User: The target is a YmaF family protein from Clostridia.

Target sequence: MRSHIHKFKFDCRLANGHNHRLLGYAGGMVGIGSFHFHFYYGVSSYRNHTHYFCGVTGMPRKTENGHIHKMEGVLEYNDMHEHIYKGHTSEEISYIPSSQVIGFVR

Starting nanobody, numbered sequentially: QVQLQESGGGLVQAGGSLRLSCKASGIIVSYVVDTWYRQAPGKERELVALIYENGTKGTVDSVKGRFTISRDNVQNTVYLEMNNLKPEDTAVYYCNAIGKGRMRQYWGQGTQVTVSS

The predicted pose of the binder on its target:
């Protein structure tokens, strides 16, 4: 199974009269084939403050064009509150790692 | 600080069974996922089984139907039941736990499983 990543874009649940957007990529893949998960982390969208978040995805769930993963957890406490989030990644984005480091050594 | 300790490894004949245990001790935070990995000599460590806090679980295809992961939340212990063992299952088995706060990872020191022909 080739290494891959997923994009995620969704809103957390309301708390203190507002919510935030979670947008980023879930890369840190562990496992192979139908038996794998991804680490993810990020910073929520700005609403006069932000929240950090991190977690691990659920197992892959097949879709018509690939697979997705559940994301759920709690945004890190900040500004005297927390937000619960529950969403899914996009379908996988194929990634073929390069072994070459881009740069100049002379 | 949290410590994980594996036990239950050893030498077994092909076709035999073992149950590995991974007991957590110390100040234990809530976990997100517990996993078992194994590493044979000269090979990379591979994920063998996982169990999420909500009870969702799975194993890698090569051990499907032979290995079962489970968790006893009262004893703070994760088990790997290994049946119909084969020589290719020979490896050091490690448990790993990922805590909710900051996704800290905790590792055991490993337990040797050796399956003879």
């Amino acid at each position: 199974m080739r290494s891959h990543i997923h994009k995620f874009k969704f809103d957390c649940r309301l708390a203190n009269g507002h919510n935030h957007r979670l947008l980023g990529y879930a890369g840190g893949m562990v496992g192979i084939g139908s038996f794998h998960f991804h680490f993810y982390y990020g910073v929520s969208s700005y609403r006069n403050h932000t929240h950090y978040f991190c977690g691990v995805t659920g197992m892959p769930r097949k879709t018509e064009n690939g697979h997705i993963h559940k994301m759920e957890g709690v945004l890190e406490y900040n500004d005297m509150h927390e937000h619960i989030y529950k969403g899914h990644t996009s379908e996988e984005i194929s990634y073929i790692p390069s072994s070459q480091v881009i740069g100049f050594v002379r | 600080q949290v410590q994980l300790q594996e036990s239950g490894g050893g030498l077994v004949q092909a076709g035999g069974s073992l149950r590995l245990s991974c007991k957590a001790s110390g100040i234990i935070v809530s976990y997100v996922v517990d996993t078992w990995y194994r590493q044979a000599p000269g090979k990379e460590r591979e994920l063998v089984a996982l169990i999420y806090e909500n009870g969702t679980k799975g194993t890698v295809d090569s051990v499907k139907g032979r290995f079962t992961i489970s968790r006893d939340n009262v004893q703070n212990t994760v088990y790997l039941e290994m049946n119909n063992l084969k020589p290719e299952d020979t490896a050091v088995y490690y448990c790993n736990a990922i805590g909710k706060g900051r996704m800290r990872q905790y590792w055991g020191q490993g337990t040797q499983v050796t399956v003879s022909s």

Expert: All structures and binding effects here are predicted, and none are measured.

User: What happens with Y to I at binder position 31 and K to I at 57?

Expert: The modelled interaction gets much weaker. Y31 in CDR1 has no stable target contact, and K57 in CDR2 only grazes target M59, yet the mutant has no reliable binding pose. The contacts don't explain this.

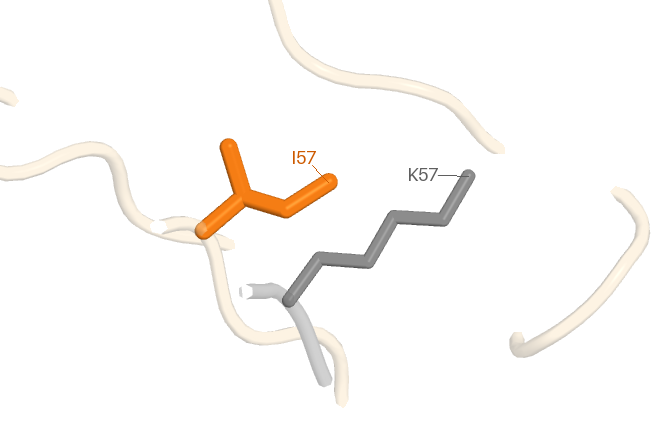
K to I at position 57, with no target residue close enough to draw; close-ups show old side chains gray, new ones orange and target residues blue. Here and below, any dashes link polar atoms that lie close in one sampled model; the text counts only contacts that most of the models share.

User: What about G to I at 58 with M to I at 103?

Expert: This pair is predicted to destabilize the complex greatly. G58 in CDR2 brushes target F35 and M59, while M103 in CDR3 rests against target C54 and G55. The mutant cannot be placed confidently. Isoleucine's branching near the backbone may fit poorly at either site.

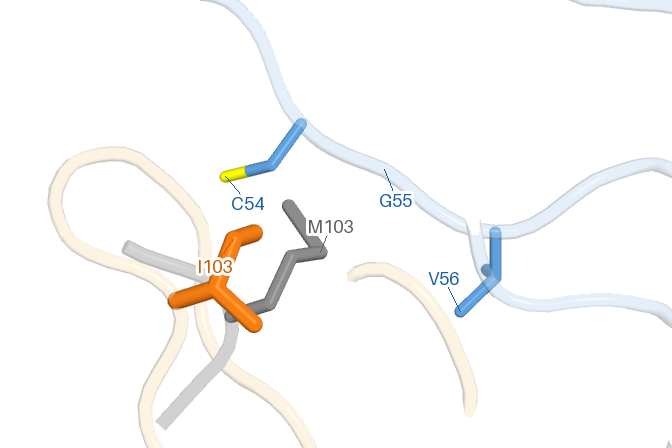
M to I at position 103, overlaid on the earlier pose, with target C54, G55 and V56.

User: And G to N at 58 with M to E at 103?

Expert: The calculation strongly disfavors them and finds no dependable pose. Glutamate brings a charge to methionine's nonpolar contact, and asparagine restricts a flexible backbone position. Either could be responsible.

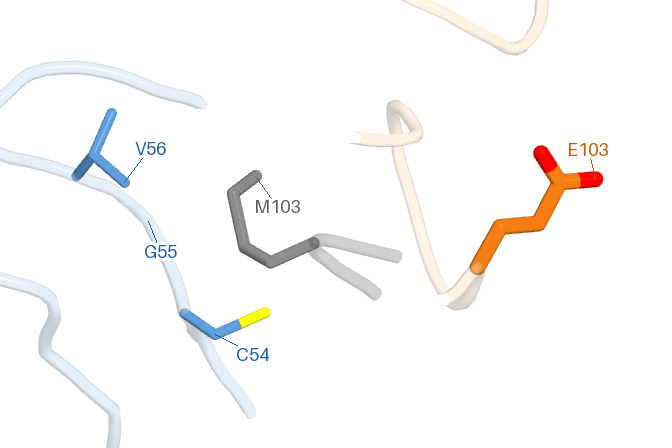
M to E at position 103, superimposed on the earlier pose, beside target C54, G55 and V56.

User: How does K to R at 57 with G to R at 58 fare?

Expert: It is expected to be a far weaker binder, with no convincing pose. The original residues only skim the target, around M59. Every mutant replacing G58 has fared badly, suggesting a need for glycine's size or flexibility, though each carries a second mutation.

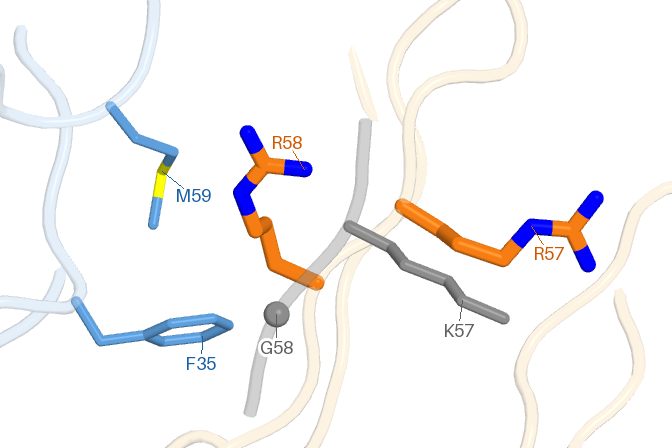
K to R at position 57 and G to R at 58, with target F35 and M59.

User: What does G to W at 99 do?

Expert: It is expected to reduce affinity sharply. G99 makes no lasting target contact, but with tryptophan the pose becomes uncertain. The bulky ring may disturb the shape of CDR3 beside binder I98, which packs against target F37, F39 and V56.

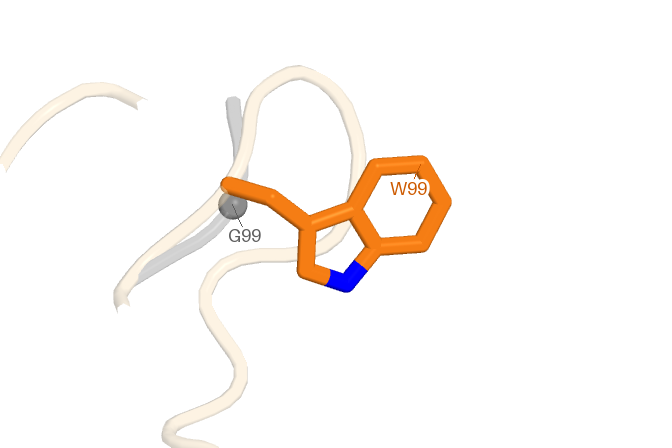
G to W at position 99, laid onto the earlier pose, with no target residue near enough to show.

User: And Y to I at 31 alone?

Expert: The modelled interaction again gets much weaker, with no reliable pose. This mutation could therefore account for the first mutant's result without the change at 57. Lacking steady target contacts, Y31 may instead support CDR1's shape.

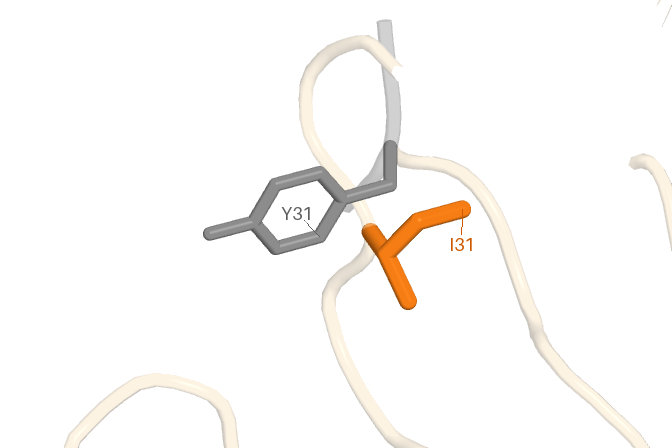
Y to I at position 31, with no target residue within drawing range.

User: What about N to S at 54 with M to L at 103?

Expert: These are predicted to stabilize the complex, and both enter the best design so far. L103 keeps methionine's contacts with target C54 and G55 and adds target F39 and Y41. Binder position 54, in CDR2, makes no steady contact before or after. Leucine's nonpolar fit against the aromatic rings is the likelier cause, though neither mutation is isolated.

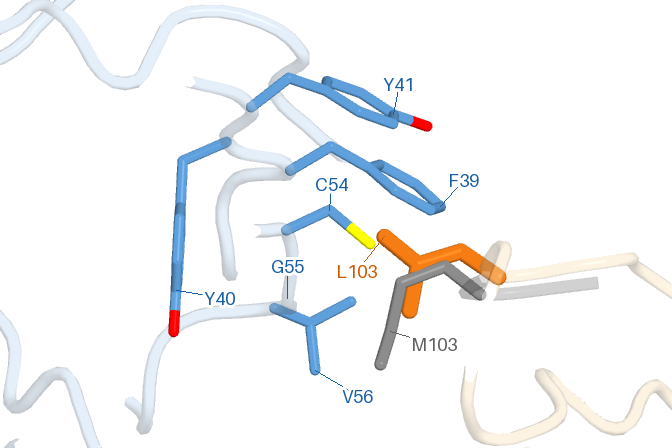
M to L at position 103, with target F39, Y40, Y41, C54, G55 and V56.

User: What happens with R to G at 102?

Expert: Predicted affinity is about the same, so the best design so far keeps arginine. R102 in CDR3 forms a salt bridge with target E76, whereas glycine merely brushes target C54. The bridge apparently adds little, perhaps because water competes for the charges.

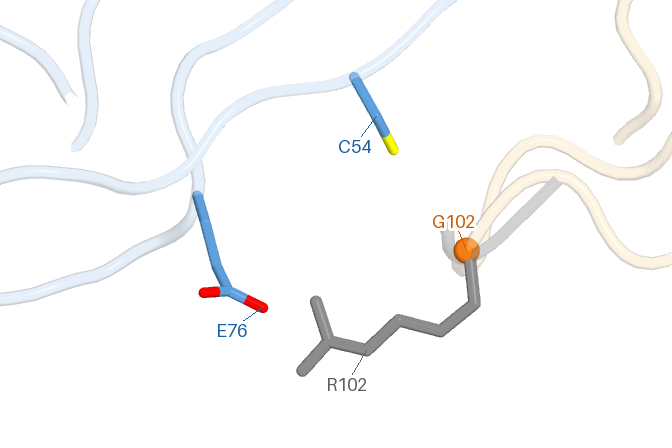
R to G at position 102, with target C54 and E76.

User: And V to L at 33?

Expert: This is expected to enhance affinity, and it joins the best design so far. V33 in CDR1 hardly reaches target V56, while the longer leucine packs against both V56 and F37. That added hydrophobic contact seems to outweigh a lost one between binder L47 and target V30.

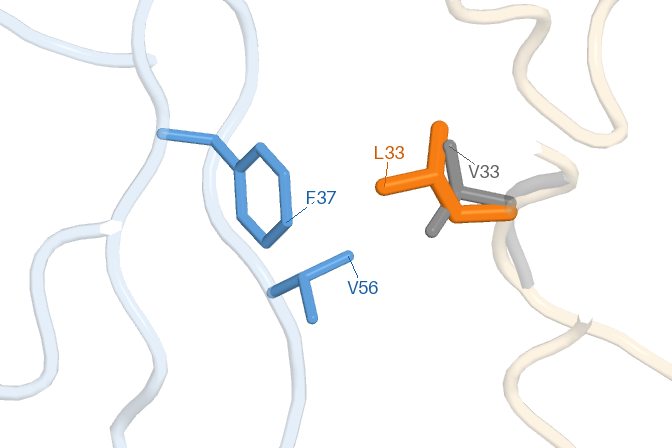
V to L at position 33, with target F37 and V56.

User: With L33 in place, what does R to G at 102 do?

Expert: The modelled interaction is again essentially unchanged, and R102 stays. The same trade of the E76 salt bridge for a light touch on target C54 supports a minor role for that charge pair.

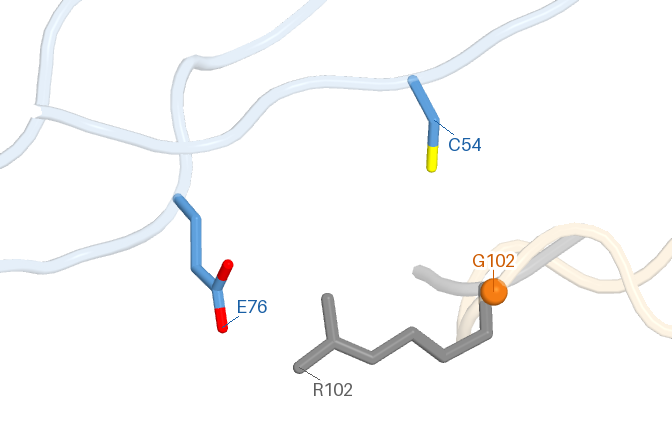
R to G at position 102, alongside target C54 and E76.

User: What about L to S at 103?

Expert: It is predicted to destabilize the complex severely, leaving no trustworthy pose. Small, polar serine presumably cannot replace leucine's packing against target F39, C54 and G55.

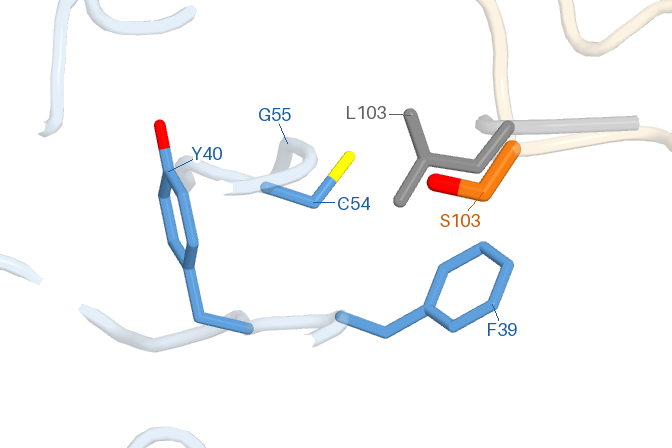
L to S at position 103, overlaid on the earlier pose, with target F39, Y40, C54 and G55.

User: How does V to I at 32 fare?

Expert: The calculation shows no clear preference, so valine remains. Both side chains lie against target V56 from CDR1, and isoleucine's extra carbon finds no new partner.

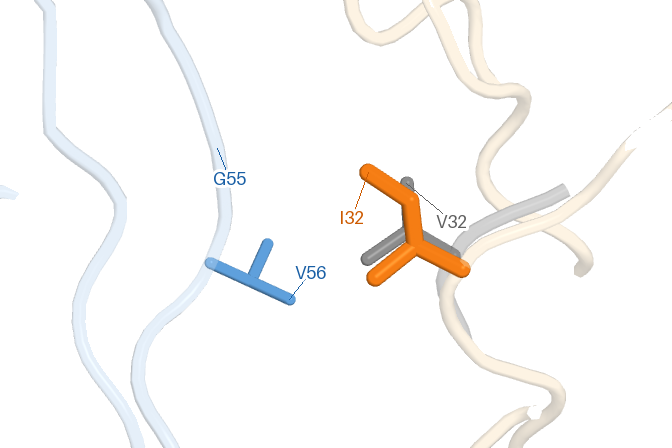
V to I at position 32, with target G55 and V56.

User: And V to I at 32 with R to N at 102?

Expert: This mutant is expected to be a much weaker binder, and its pose is uncertain. I32 alone is tolerated, as is losing the E76 salt bridge through glycine. Asparagine itself or the combination may be responsible, but the contacts don't say which.

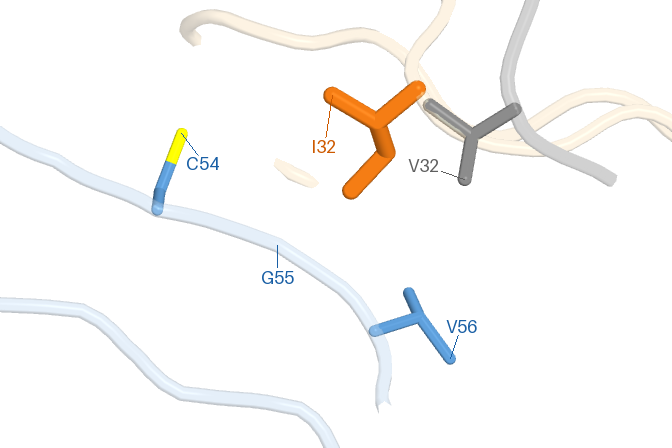
V to I at position 32, near target C54, G55 and V56.

User: What about T to D at 56 with R to P at 104?

Expert: The modelled interaction gets stronger, and both are carried into the best design so far. T56 in CDR2 grazes target M59, while D56 has no steady contact, nor does either residue at 104. Elsewhere, binder L47 regains target V30. Proline might stiffen CDR3, but the cause is unclear and neither mutation can be credited alone.

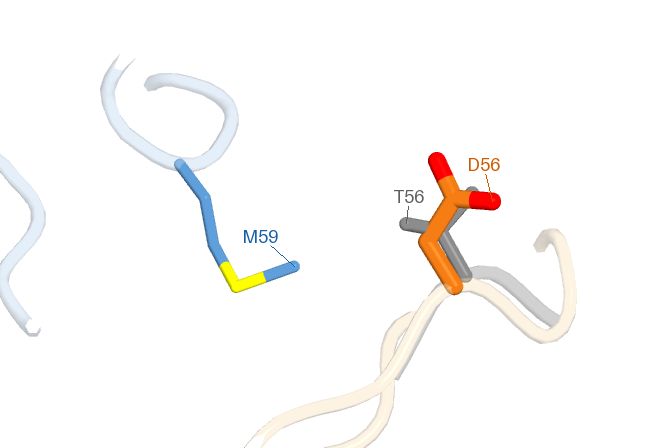
T to D at position 56, with target M59.

User: What happens with I to V at 98 and L to F at 103?

Expert: The pair is heavily disfavored by the calculation. V98 keeps isoleucine's contact with target F39. F103 holds on to target C54 and G55 but loses F39 and Y41, suggesting its rigid ring fits worse than leucine. The shorter valine may also contribute.

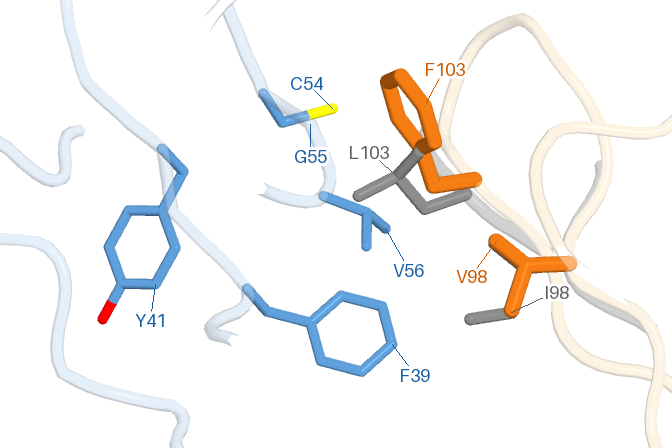
I to V at position 98 and L to F at 103, with target F39, Y41, C54, G55 and V56.

User: And V to Q at 32 with Y to L at 52?

Expert: They are expected to reduce affinity greatly, and no credible pose emerges. V32 now only brushes target V56, but binder Y52 in CDR2 packs along target T57, G58 and M59 and hydrogen-bonds to the backbone of T57 and M59. Leucine's side chain cannot form hydrogen bonds, a plausible cause, although polar Q32 may also matter.

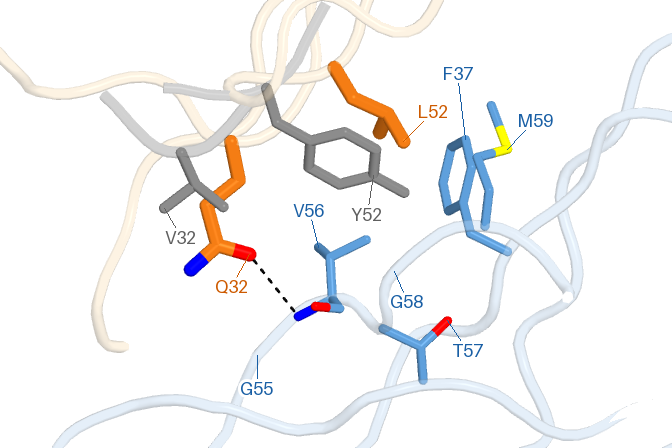
V to Q at position 32 and Y to L at 52, with target F37, G55, V56, T57, G58 and M59.

User: Which design is best overall, and what does this target want?

Expert: The best carries L33, S54, D56, L103 and P104. It has a confidently modelled interface and is expected to be a far stronger binder than the start.

Final sequence: QVQLQESGGGLVQAGGSLRLSCKASGIIVSYVLDTWYRQAPGKERELVALIYESGDKGTVDSVKGRFTISRDNVQNTVYLEMNNLKPEDTAVYYCNAIGKGRLPQYWGQGTQVTVSS

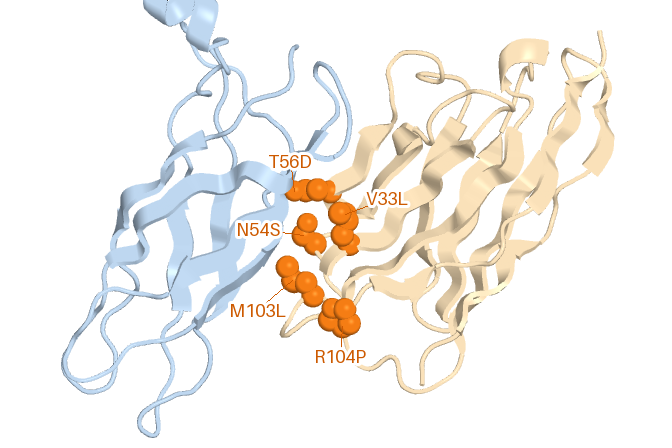
The final complex, with the target pale blue, the binder pale orange and side chains differing from the start as orange spheres.

The predictions favor well-fitted hydrophobic side chains on the target's strands: binder L33 against F37 and V56, I98 against F39, and L103 against F39, Y41, C54 and G55. Binder Y37, L47, L50 and V60, never varied here, together cover target V30, G31, F35, F37 and M59. Binder Y52 supplies an aromatic ring and hydrogen bonds to the target's T57 to M59 loop, while R102's salt bridge appears dispensable.

They disfavor serine at binder position 103, isoleucine at 31 and tryptophan at 99. On the less certain evidence of paired mutations, they also argue against replacing binder G58 or Y52, against isoleucine, glutamate or phenylalanine at 103, and against asparagine at 102 alongside I32.